The target is a DUF2116 family Zn-ribbon domain-containing protein from Bacteroidota.

Target sequence: MKCLQCEKETFGRSDKKFCSPECRNEYNNERYRREQKAVIDINKTLKKNRMILKRLNPEGKIVVPSEILLKAGFDLEYFTNIYTTKNGREYRFCYDYGYYYDDEKDSYLLVKKFEEDN

Starting nanobody (VHH), numbered sequentially along the chain: QVQLQESGGGLVQPGGSLRLSCAASGFISGILFQSWVRQAPGEGREWVSFIRPEDGKIYYADSVKGRFTIARDNVKNTLYLLMDSLKSDDTAVYYCAKLVDITTPNGGVYWGQGTQVTVSS

Co-folded model of the target and the binder:
């Protein structure tokens, strides 16, 4: 019978699945990563989006043409939450950095989370 | 490491002209956009113009179309902004900004120190 992880021959009882505790641990860790793949991939995208917003917005507020944001690789489908201001603007946030589309200018207003801007 | 330095700002009357320059202290590979960005007093920064080196596409904000001209000199490694018919609303600090692919180790936006443009009668 072959080890499920390394495929080397196992010896002993016919129900032995792994040749060592190390192979069993590696197999279980790889299975866990596969089962969590969707969460991991979404988090990668959210972190990339946040990095893009942060690097475009060094002082906490900037208006950016839509082409700049999108060509930087920003994925509009991924955000963590929506914040609606008192005047009705809906900002989408990737964690602590947000964006708002201004269709008149075809531009995004990028903002940093307000609690640091008191 | 690489630093951007703007120059050519100053005080000018409405209707006047200025030419801004942006020099880089070294080579930056992988530039996606070469840009001018401005910040008026009490406001956030606003993209004014860019050139996309890939194909030479040029963008101007509606507020400056027909008055401003972006250009680059690849020999001098210098980016320019020619500003004509200046208005009081153009008063701002003008920054040179070069965007490199954010997914690379050296990626991000390289910002200059800014140069003040003041349009006042």
């Amino acid at each position: 019978m072959k080890c499920l992880q390394c495929e080397k021959e196992t010896f002993g009882r016919s129900d032995k699945k792994f040749c060592s505790p190390e192979c069993r641990n590696e197999y279980n860790n790889e299975r866990y990563r596969r089962e969590q793949k969707a969460v991991i991939d979404i988090n990668k995208t959210l972190k990339k989006n946040r990095m893009i917003l942060k690097r475009l917005n060094p002082e906490g507020k900037i208006v950016v043409p839509s082409e700049i944001l999108l060509k930087a690789g920003f994925d509009l489908e991924y955000f963590t939450n929506i914040y609606t201001t008192k005047n009705g603007r809906e900002y989408r946030f990737c964690y602590d950095y947000g964006y708002y589309y201004d269709d008149e200018k075809d531009s995004y207003l990028l903002v940093k989370k307000f609690e640091e801007d008191n | 490491q690489v630093q951007l330095q703007e120059s050519g700002g100053g005080l000018v009357q409405p209707g006047g002209s200025l030419r801004l320059s942006c020099a880089a202290s070294g080579f930056i590979s992988g530039i996606l956009f070469q840009s001018w960005v401005r910040q008026a007093p009490g406001e956030g920064r606003e993209w004014v113009s860019f050139i996309r080196p890939e194909d030479g596409k040029i963008y101007y904000a509606d507020s400056v179309k027909g008055r401003f001209t972006i250009a680059r000199d690849n020999v001098k490694n210098t980016l320019y902004l020619l500003m004509d018919s200046l208005k009081s609303d153009d008063t701002a600090v003008y920054y040179c900004a070069k965007l490199v692919d954010i997914t690379t180790p050296n990626g991000g936006v390289y910002w200059g120190q800014g140069t003040q443009v003041t349009v006042s009668s």

All structures and outcomes below are computed predictions, plausible but untested by experiment.

The first variant combines Ser35→Phe in CDR1 with Arg52→Ile in CDR2, and predicted binding is essentially unchanged. Phe35 reaches the target's Ile68, where the serine has no stable partner, but Ile52 gives up the arginine's salt bridge to target Glu67. The hydrophobic gain may offset the electrostatic loss. The starting design remains the template, the design on which new variants are built.

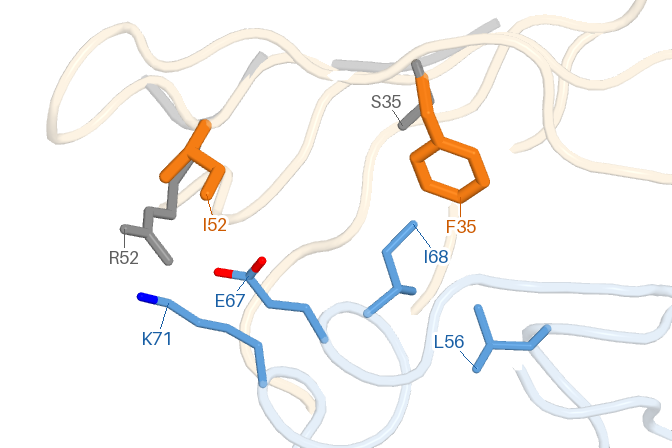
Arg52→Ile and Ser35→Phe, with old side chains in gray, new ones in orange, and target Leu56, Glu67, Ile68 and Lys71 in blue. These views use one predicted model apiece and draw its polar contacts as dashes; some don't hold up in repeat predictions, and the text doesn't count them.

With Ser29→Phe in CDR1 and Val100→Pro in CDR3, predicted binding is sharply reduced. Neither original residue holds a steady contact with the target, and the variant cannot be placed reliably, so contacts do not explain the loss. A change in loop shape is one possibility, since proline restricts the backbone.

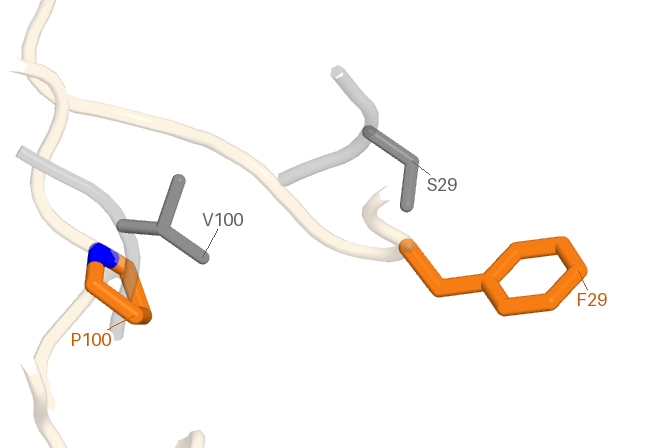
Val100→Pro and Ser29→Phe, with no target residue near enough to draw.

Phe33→Lys in CDR1 plus Gly107→Gln in CDR3 underperforms badly in silico, with no dependable binding pose. In the template, Phe33 rests against Glu67, Ile68 and Lys71 on a target helix, and the Gly107 backbone hydrogen-bonds to target Arg55. Lysine would replace an aromatic surface with a positive charge near Lys71, while glutamine could restrict the loop. Either might be responsible.

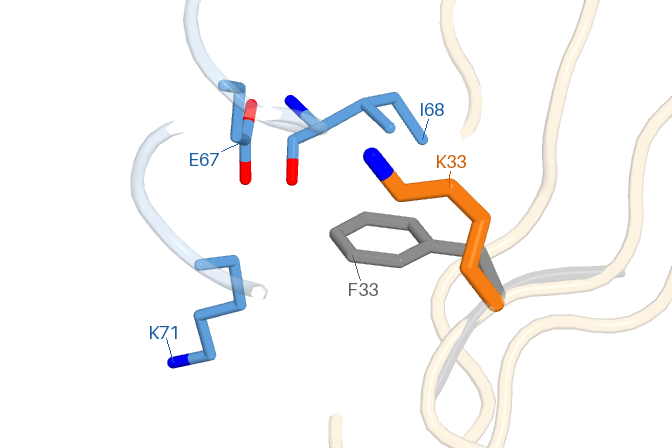
Phe33→Lys laid onto the template's pose, beside target Glu67, Ile68 and Lys71.

Pairing Phe33→Tyr with Ile102→Tyr in CDR3 leaves predicted binding about the same. Tyr33 keeps the ring's contacts and adds a hydrogen bond to target Glu67. Tyr102, however, leaves the target's Met51, Ile52 and Arg55, where the isoleucine sits, and lies against Lys48. A gain at one site may cancel a loss at the other, and the template is kept.

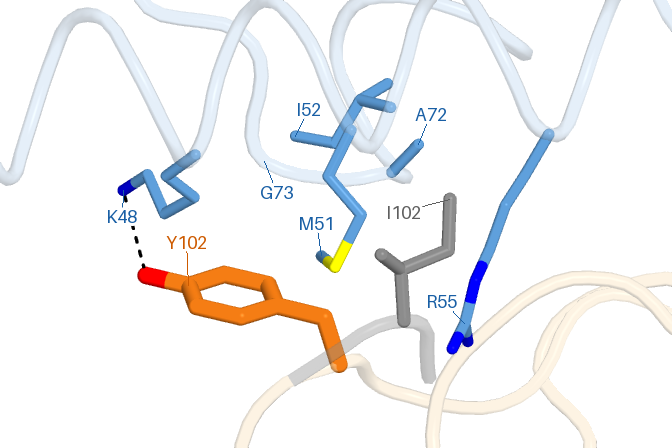
Ile102→Tyr with target Lys48, Met51, Ile52, Arg55 and Ala72.

Ile102→Tyr returns alongside Tyr59→Lys in CDR2, and the variant performs on a par with the template in silico. This time Tyr102 stays on the target's Met51, Ile52 and Arg55 and also reaches Ala72, while Lys59 loses the tyrosine's contact with target Pro65. A ring can apparently fit at position 102, although its placement varies. Neither mutation is carried forward.

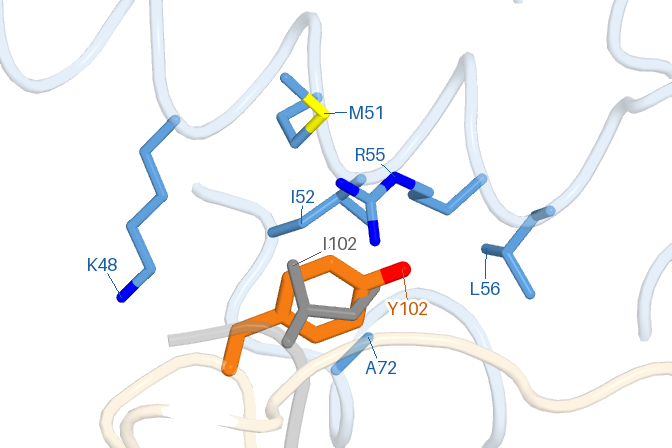
Ile102→Tyr among target Met51, Ile52, Arg55, Leu56 and Ala72.

Ile102→Leu with Thr104→Gly, both in CDR3, improves predicted binding. Leu102 keeps the contact with target Ile52, trades Met51 for Leu56 and Ala72, and hydrogen-bonds through its backbone to Arg55. Gly104 also forms a backbone hydrogen bond to that arginine, whereas the threonine has no lasting contact. Leucine's shape may suit this hydrophobic patch between the helices, and glycine may let the loop turn toward Arg55, but their contributions cannot be separated. This variant becomes the template.

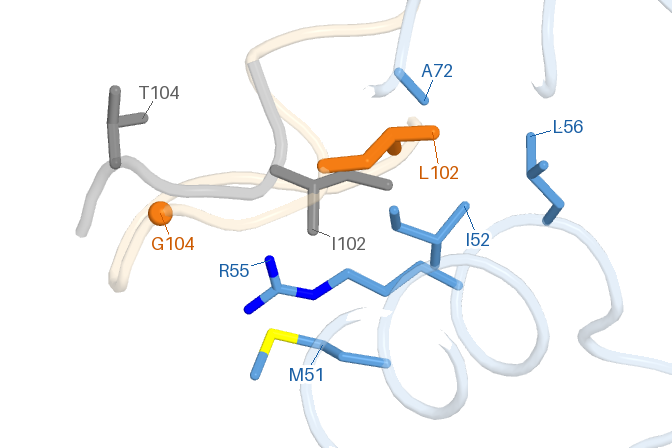
Ile102→Leu and Thr104→Gly with target Met51, Ile52, Arg55, Leu56 and Ala72.

On that template, Phe50→Leu in CDR2 and Gly104→Asp strongly reduce predicted binding. Phe50 spans the target's Pro65, Glu67 and Ile68, but the smaller leucine reaches only Ile68. Asp104 retains the backbone bond to target Arg55, so lost aromatic coverage is the more visible explanation, though the aspartate may carry its own cost.

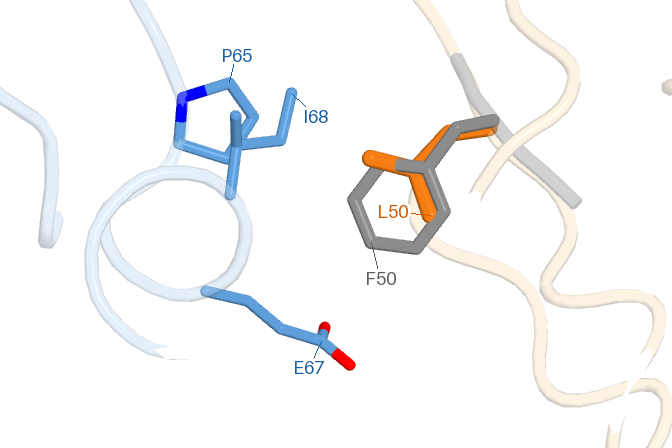
Phe50→Leu next to target Pro65, Glu67 and Ile68.

The CDR3 pair Leu99→Val and Thr103→Gly outperforms the template in silico. Both positions actually lose contact: Val99 no longer grazes target Leu56 and Ile68, and Gly103 only skims the surface where the threonine presses against target Lys48 and Ile52. Their neighbors gain, with Leu102 now lying against target Arg55 and the Pro105 backbone hydrogen-bonding to it. Smaller residues may let the loop settle around the arginine. Both mutations enter the template.

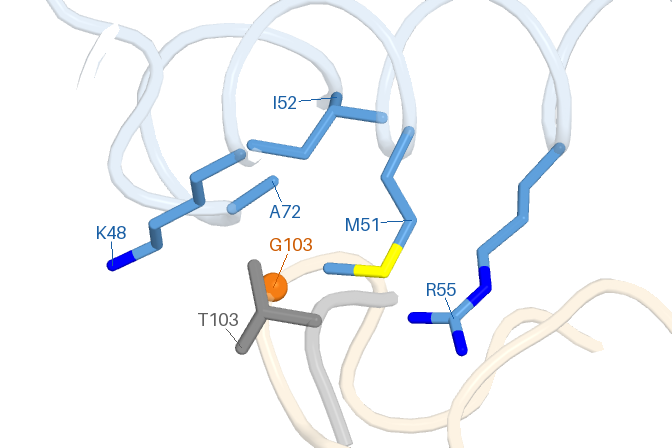
Thr103→Gly with target Lys48, Met51, Ile52, Arg55 and Ala72.

Next come Phe33→Tyr, Pro53→Trp in CDR2 and Gly108→Ala in CDR3, and predicted binding is improved. Tyr33 stays against target Glu67 and Ile68 and adds a hydrogen bond to Glu67, although it loses contact with Lys71, as does the binder's Glu54. Position 53 has no stable target contact before or after, and Ala108 brushes target Arg55 just as the glycine does. The new hydrogen bond is a tempting explanation, but Tyr33 brings no net gain in its earlier pairing with Tyr102, so the other mutations may matter indirectly. All three are carried forward.

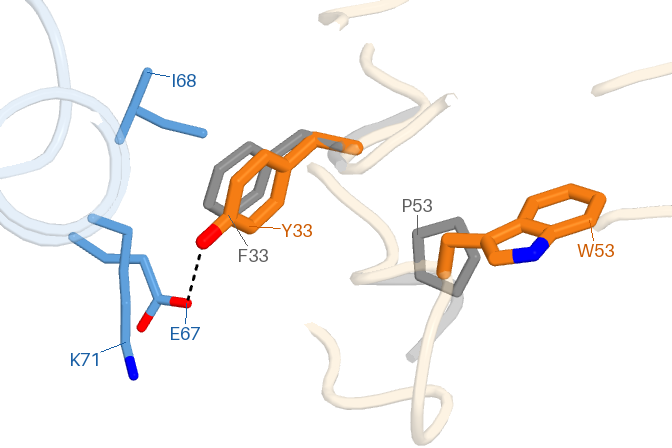
Phe33→Tyr and Pro53→Trp with target Glu67, Ile68 and Lys71.

Combining Phe50→Leu with Leu102→Asp greatly reduces predicted binding, and no reliable complex emerges. The template's Leu102 nestles among target Ile52, Arg55, Leu56 and Ala72. Burying a carboxylate in that mostly nonpolar site is probably costly, even with an arginine nearby. The Phe50 ring is also gone, so the loss cannot be assigned to the aspartate alone.

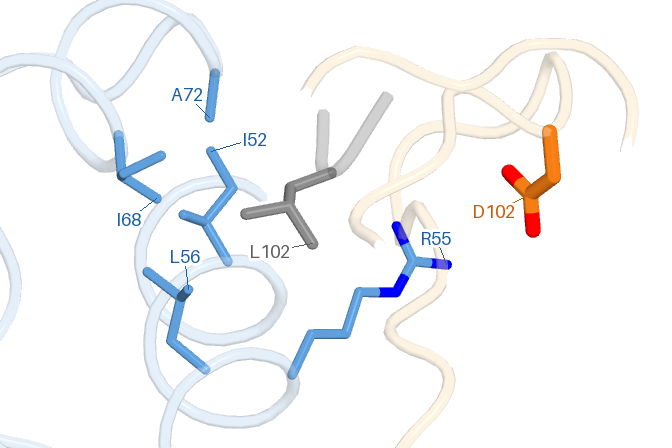
Leu102→Asp superimposed on the template's pose, with target Ile52, Arg55, Leu56, Ile68 and Ala72.

Leu102→Ile and Gly103→Thr restore two starting residues, and the variant underperforms in silico. Ile102 keeps the same partners as the leucine, and Thr103 regains firmer contact with target Lys48 and Ile52. The contacts therefore do not account for the decline. Both incoming residues are β-branched, which might hinder the loop's preferred conformation.

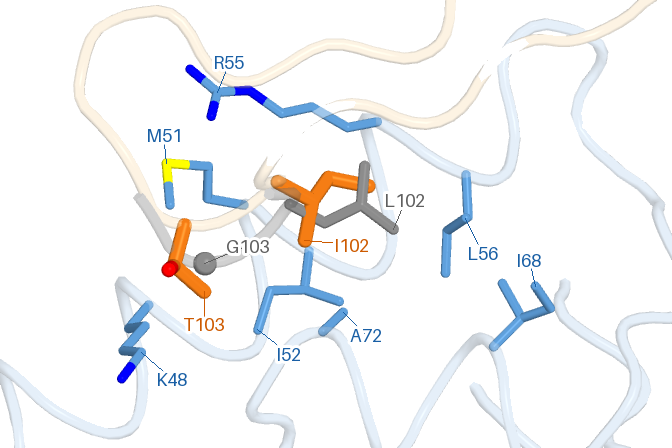
Leu102→Ile and Gly103→Thr with target Lys48, Ile52, Arg55, Leu56 and Ala72.

A variant with Phe50→Trp and, in CDR3, Asp101→Trp underperforms by a wide margin in silico. Trp50 still meets target Pro65 and Ile68 but loses Glu67. Trp101 reaches target Ala72 and Gly73, where the aspartate only grazes Arg55, and the binder's framework Trp47 loses its contact with target Leu56. The bulky rings may disturb the fit by more than their new contacts repay.

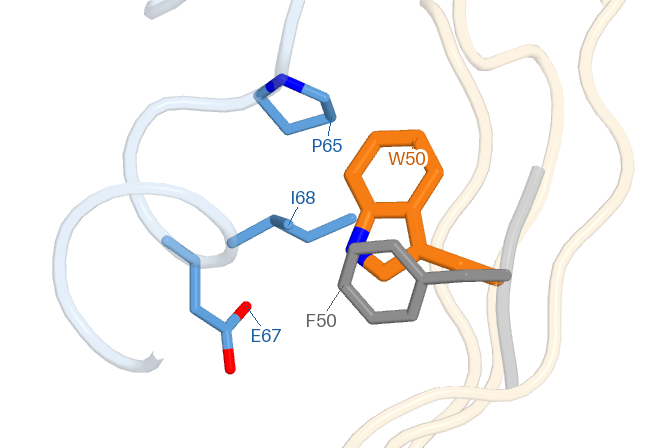
Phe50→Trp beside target Pro65, Glu67 and Ile68.

With Tyr59→Val and Gly107→Glu, predicted binding falls steeply. Val59 fails to reach target Pro65, and Glu107 loses the glycine's backbone hydrogen bond to target Arg55 without forming a salt bridge in return. Leu102 also slips away from target Ile52. Since losing the Pro65 contact is tolerated in the earlier Lys59 variant, disruption of CDR3 is a reasonable suspect, though it is not isolated here.

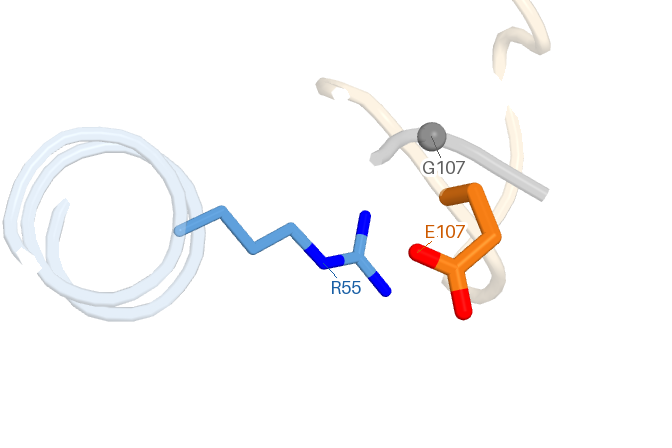
Gly107→Glu with target Arg55.

Tyr33→Arg together with Leu102→Trp severely reduces predicted binding and leaves the pose uncertain. Arginine could in principle pair with target Glu67, but it removes the ring lying on Glu67 and Ile68 and brings positive charge near Lys71. Tryptophan may be too large for the leucine's site around target Ile52, Leu56 and Ala72, even though tyrosine is tolerated at this position in the starting loop.

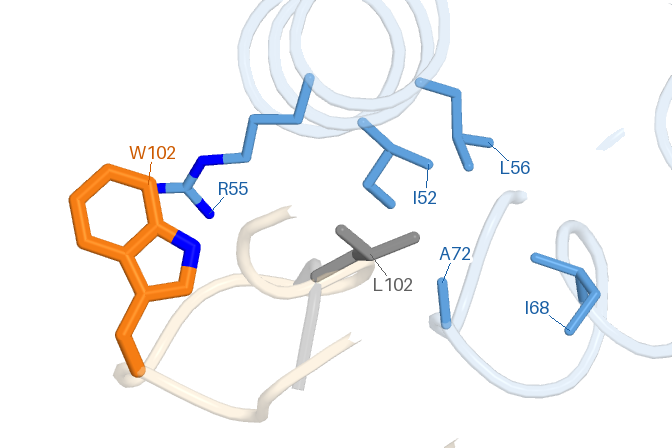
Leu102→Trp placed on the template's pose, among target Ile52, Arg55, Leu56, Ile68 and Ala72.

The combination of Tyr33→Phe, Lys57→Tyr in CDR2 and Gly103→Ser underperforms the template in silico. Target Glu67 loses both its hydrogen bond from Tyr33 and its salt bridge from Lys57, and the binder's framework Arg45 loses a backbone hydrogen bond to target Lys61. There are gains too: Ser103 touches target Lys48 and Ile52 and hydrogen-bonds to the Ala72 backbone, while the binder's Phe33 and Glu54 recover target Lys71. These apparently do not compensate.

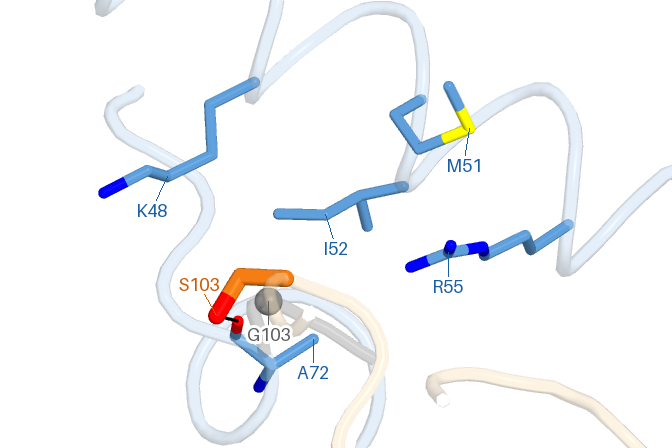
Gly103→Ser with target Lys48, Met51, Ile52, Arg55 and Ala72.

For Phe50→Gly with Gly107→Asp, predicted binding is much reduced, and the binder has no trustworthy placement. Glycine removes the entire side chain that covers target Pro65, Glu67 and Ile68. Aspartate at 107 may also upset the backbone bond to target Arg55, which is missing in the earlier glutamate variant.

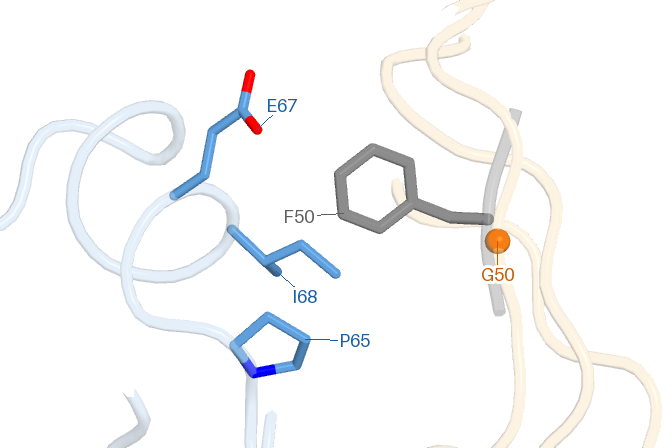
Phe50→Gly with target Pro65, Glu67 and Ile68.

Introducing Tyr33→Phe, Gly104→Lys and Gly107→Glu reduces predicted binding. The backbone hydrogen bonds from binder positions 102, 104 and 107 to target Arg55 all disappear, and Phe33 cannot hydrogen-bond to target Glu67. Renewed contacts from Phe33 and Glu54 to target Lys71 may cushion the loss, but the contacts do not clearly explain why it is milder than with Val59 and Glu107.

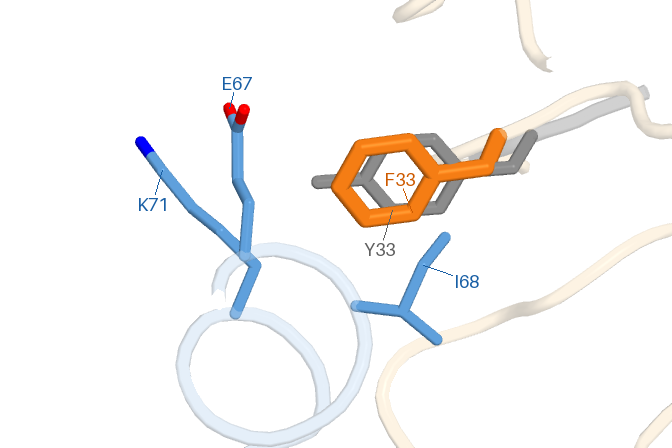
Tyr33→Phe beside target Glu67, Ile68 and Lys71.

Tyr59→Thr plus Val109→Asp in CDR3 heavily underperforms in silico, giving no convincing pose. In the template, Tyr59 leans on target Pro65 and Val109 on target Leu56. Threonine is probably too short to keep the first contact, and aspartate would put a charge against a hydrophobic side chain at the second.

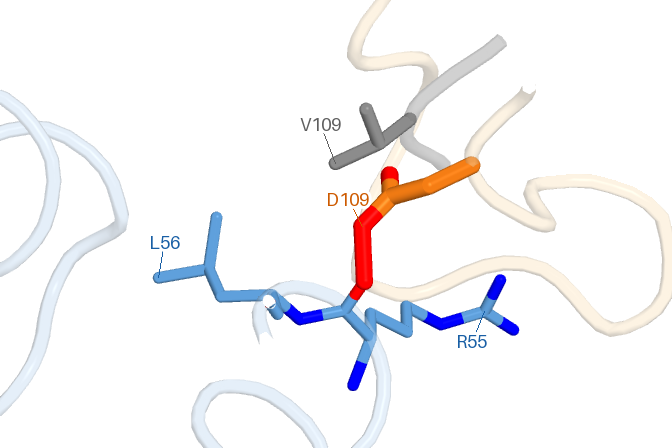
Val109→Asp with target Arg55 and Leu56.

The best design overall is the template carrying Phe33→Tyr, Pro53→Trp, Leu99→Val, Ile102→Leu, Thr103→Gly, Thr104→Gly and Gly108→Ala. It far outperforms the starting nanobody in silico, and its interface is predicted with confidence.

Final sequence: QVQLQESGGGLVQPGGSLRLSCAASGFISGILYQSWVRQAPGEGREWVSFIRWEDGKIYYADSVKGRFTIARDNVKNTLYLLMDSLKSDDTAVYYCAKVVDLGGPNGAVYWGQGTQVTVSS

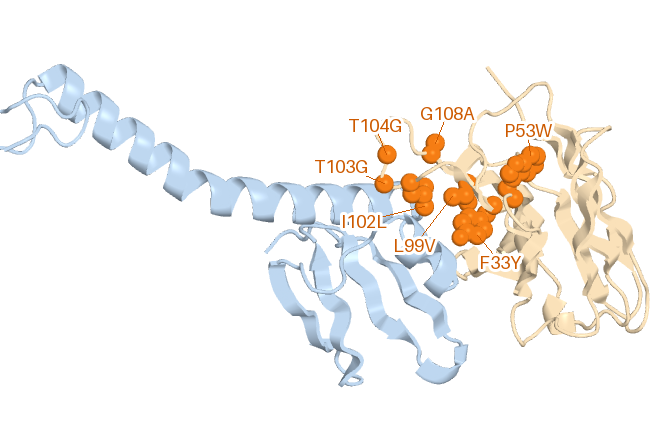
The final complex, with the target in pale blue, the binder in pale orange and side chains that differ from the start as orange spheres.

For this target, the predictions favor a binder whose framework lies along the exposed strand. The binder's Arg45 and Trp47 pair their backbones with the stretch from target Lys61 to Val63, Gln39 and Arg45 supply polar partners for target Glu59, and Trp47 and Trp111 cover the nonpolar surface around target Ile62. None of these binder residues is mutated, so their importance is inferred from the modelled contacts alone.

Around target Pro65, Glu67 and Ile68, the predictions favor aromatic rings backed by partners for the glutamate. That means phenylalanine at binder position 50, tyrosine at 33 (with phenylalanine workable), and the positive charges of Arg52 and Lys57. Tyr59 adds coverage of the proline, although one variant loses this contact without a net penalty.

In CDR3, they favor moderately sized hydrophobic residues, Leu102 and Val109, against the target's Ile52, Leu56 and Ala72 patch. Glycines at 103, 104 and 107 seem to help the loop offer its backbone to target Arg55, and acidic side chains placed nearby show no salt bridge to it.

The changes to avoid, as far as these combined mutations can tell, are replacing Phe50 or Gly107, putting positive charge at 33, putting aspartate at 102 or 109, and introducing proline at 100 or tryptophan at 101 or 102. Extra side-chain contact does not by itself improve predicted binding, and in this loop the favored residue is often the smaller one.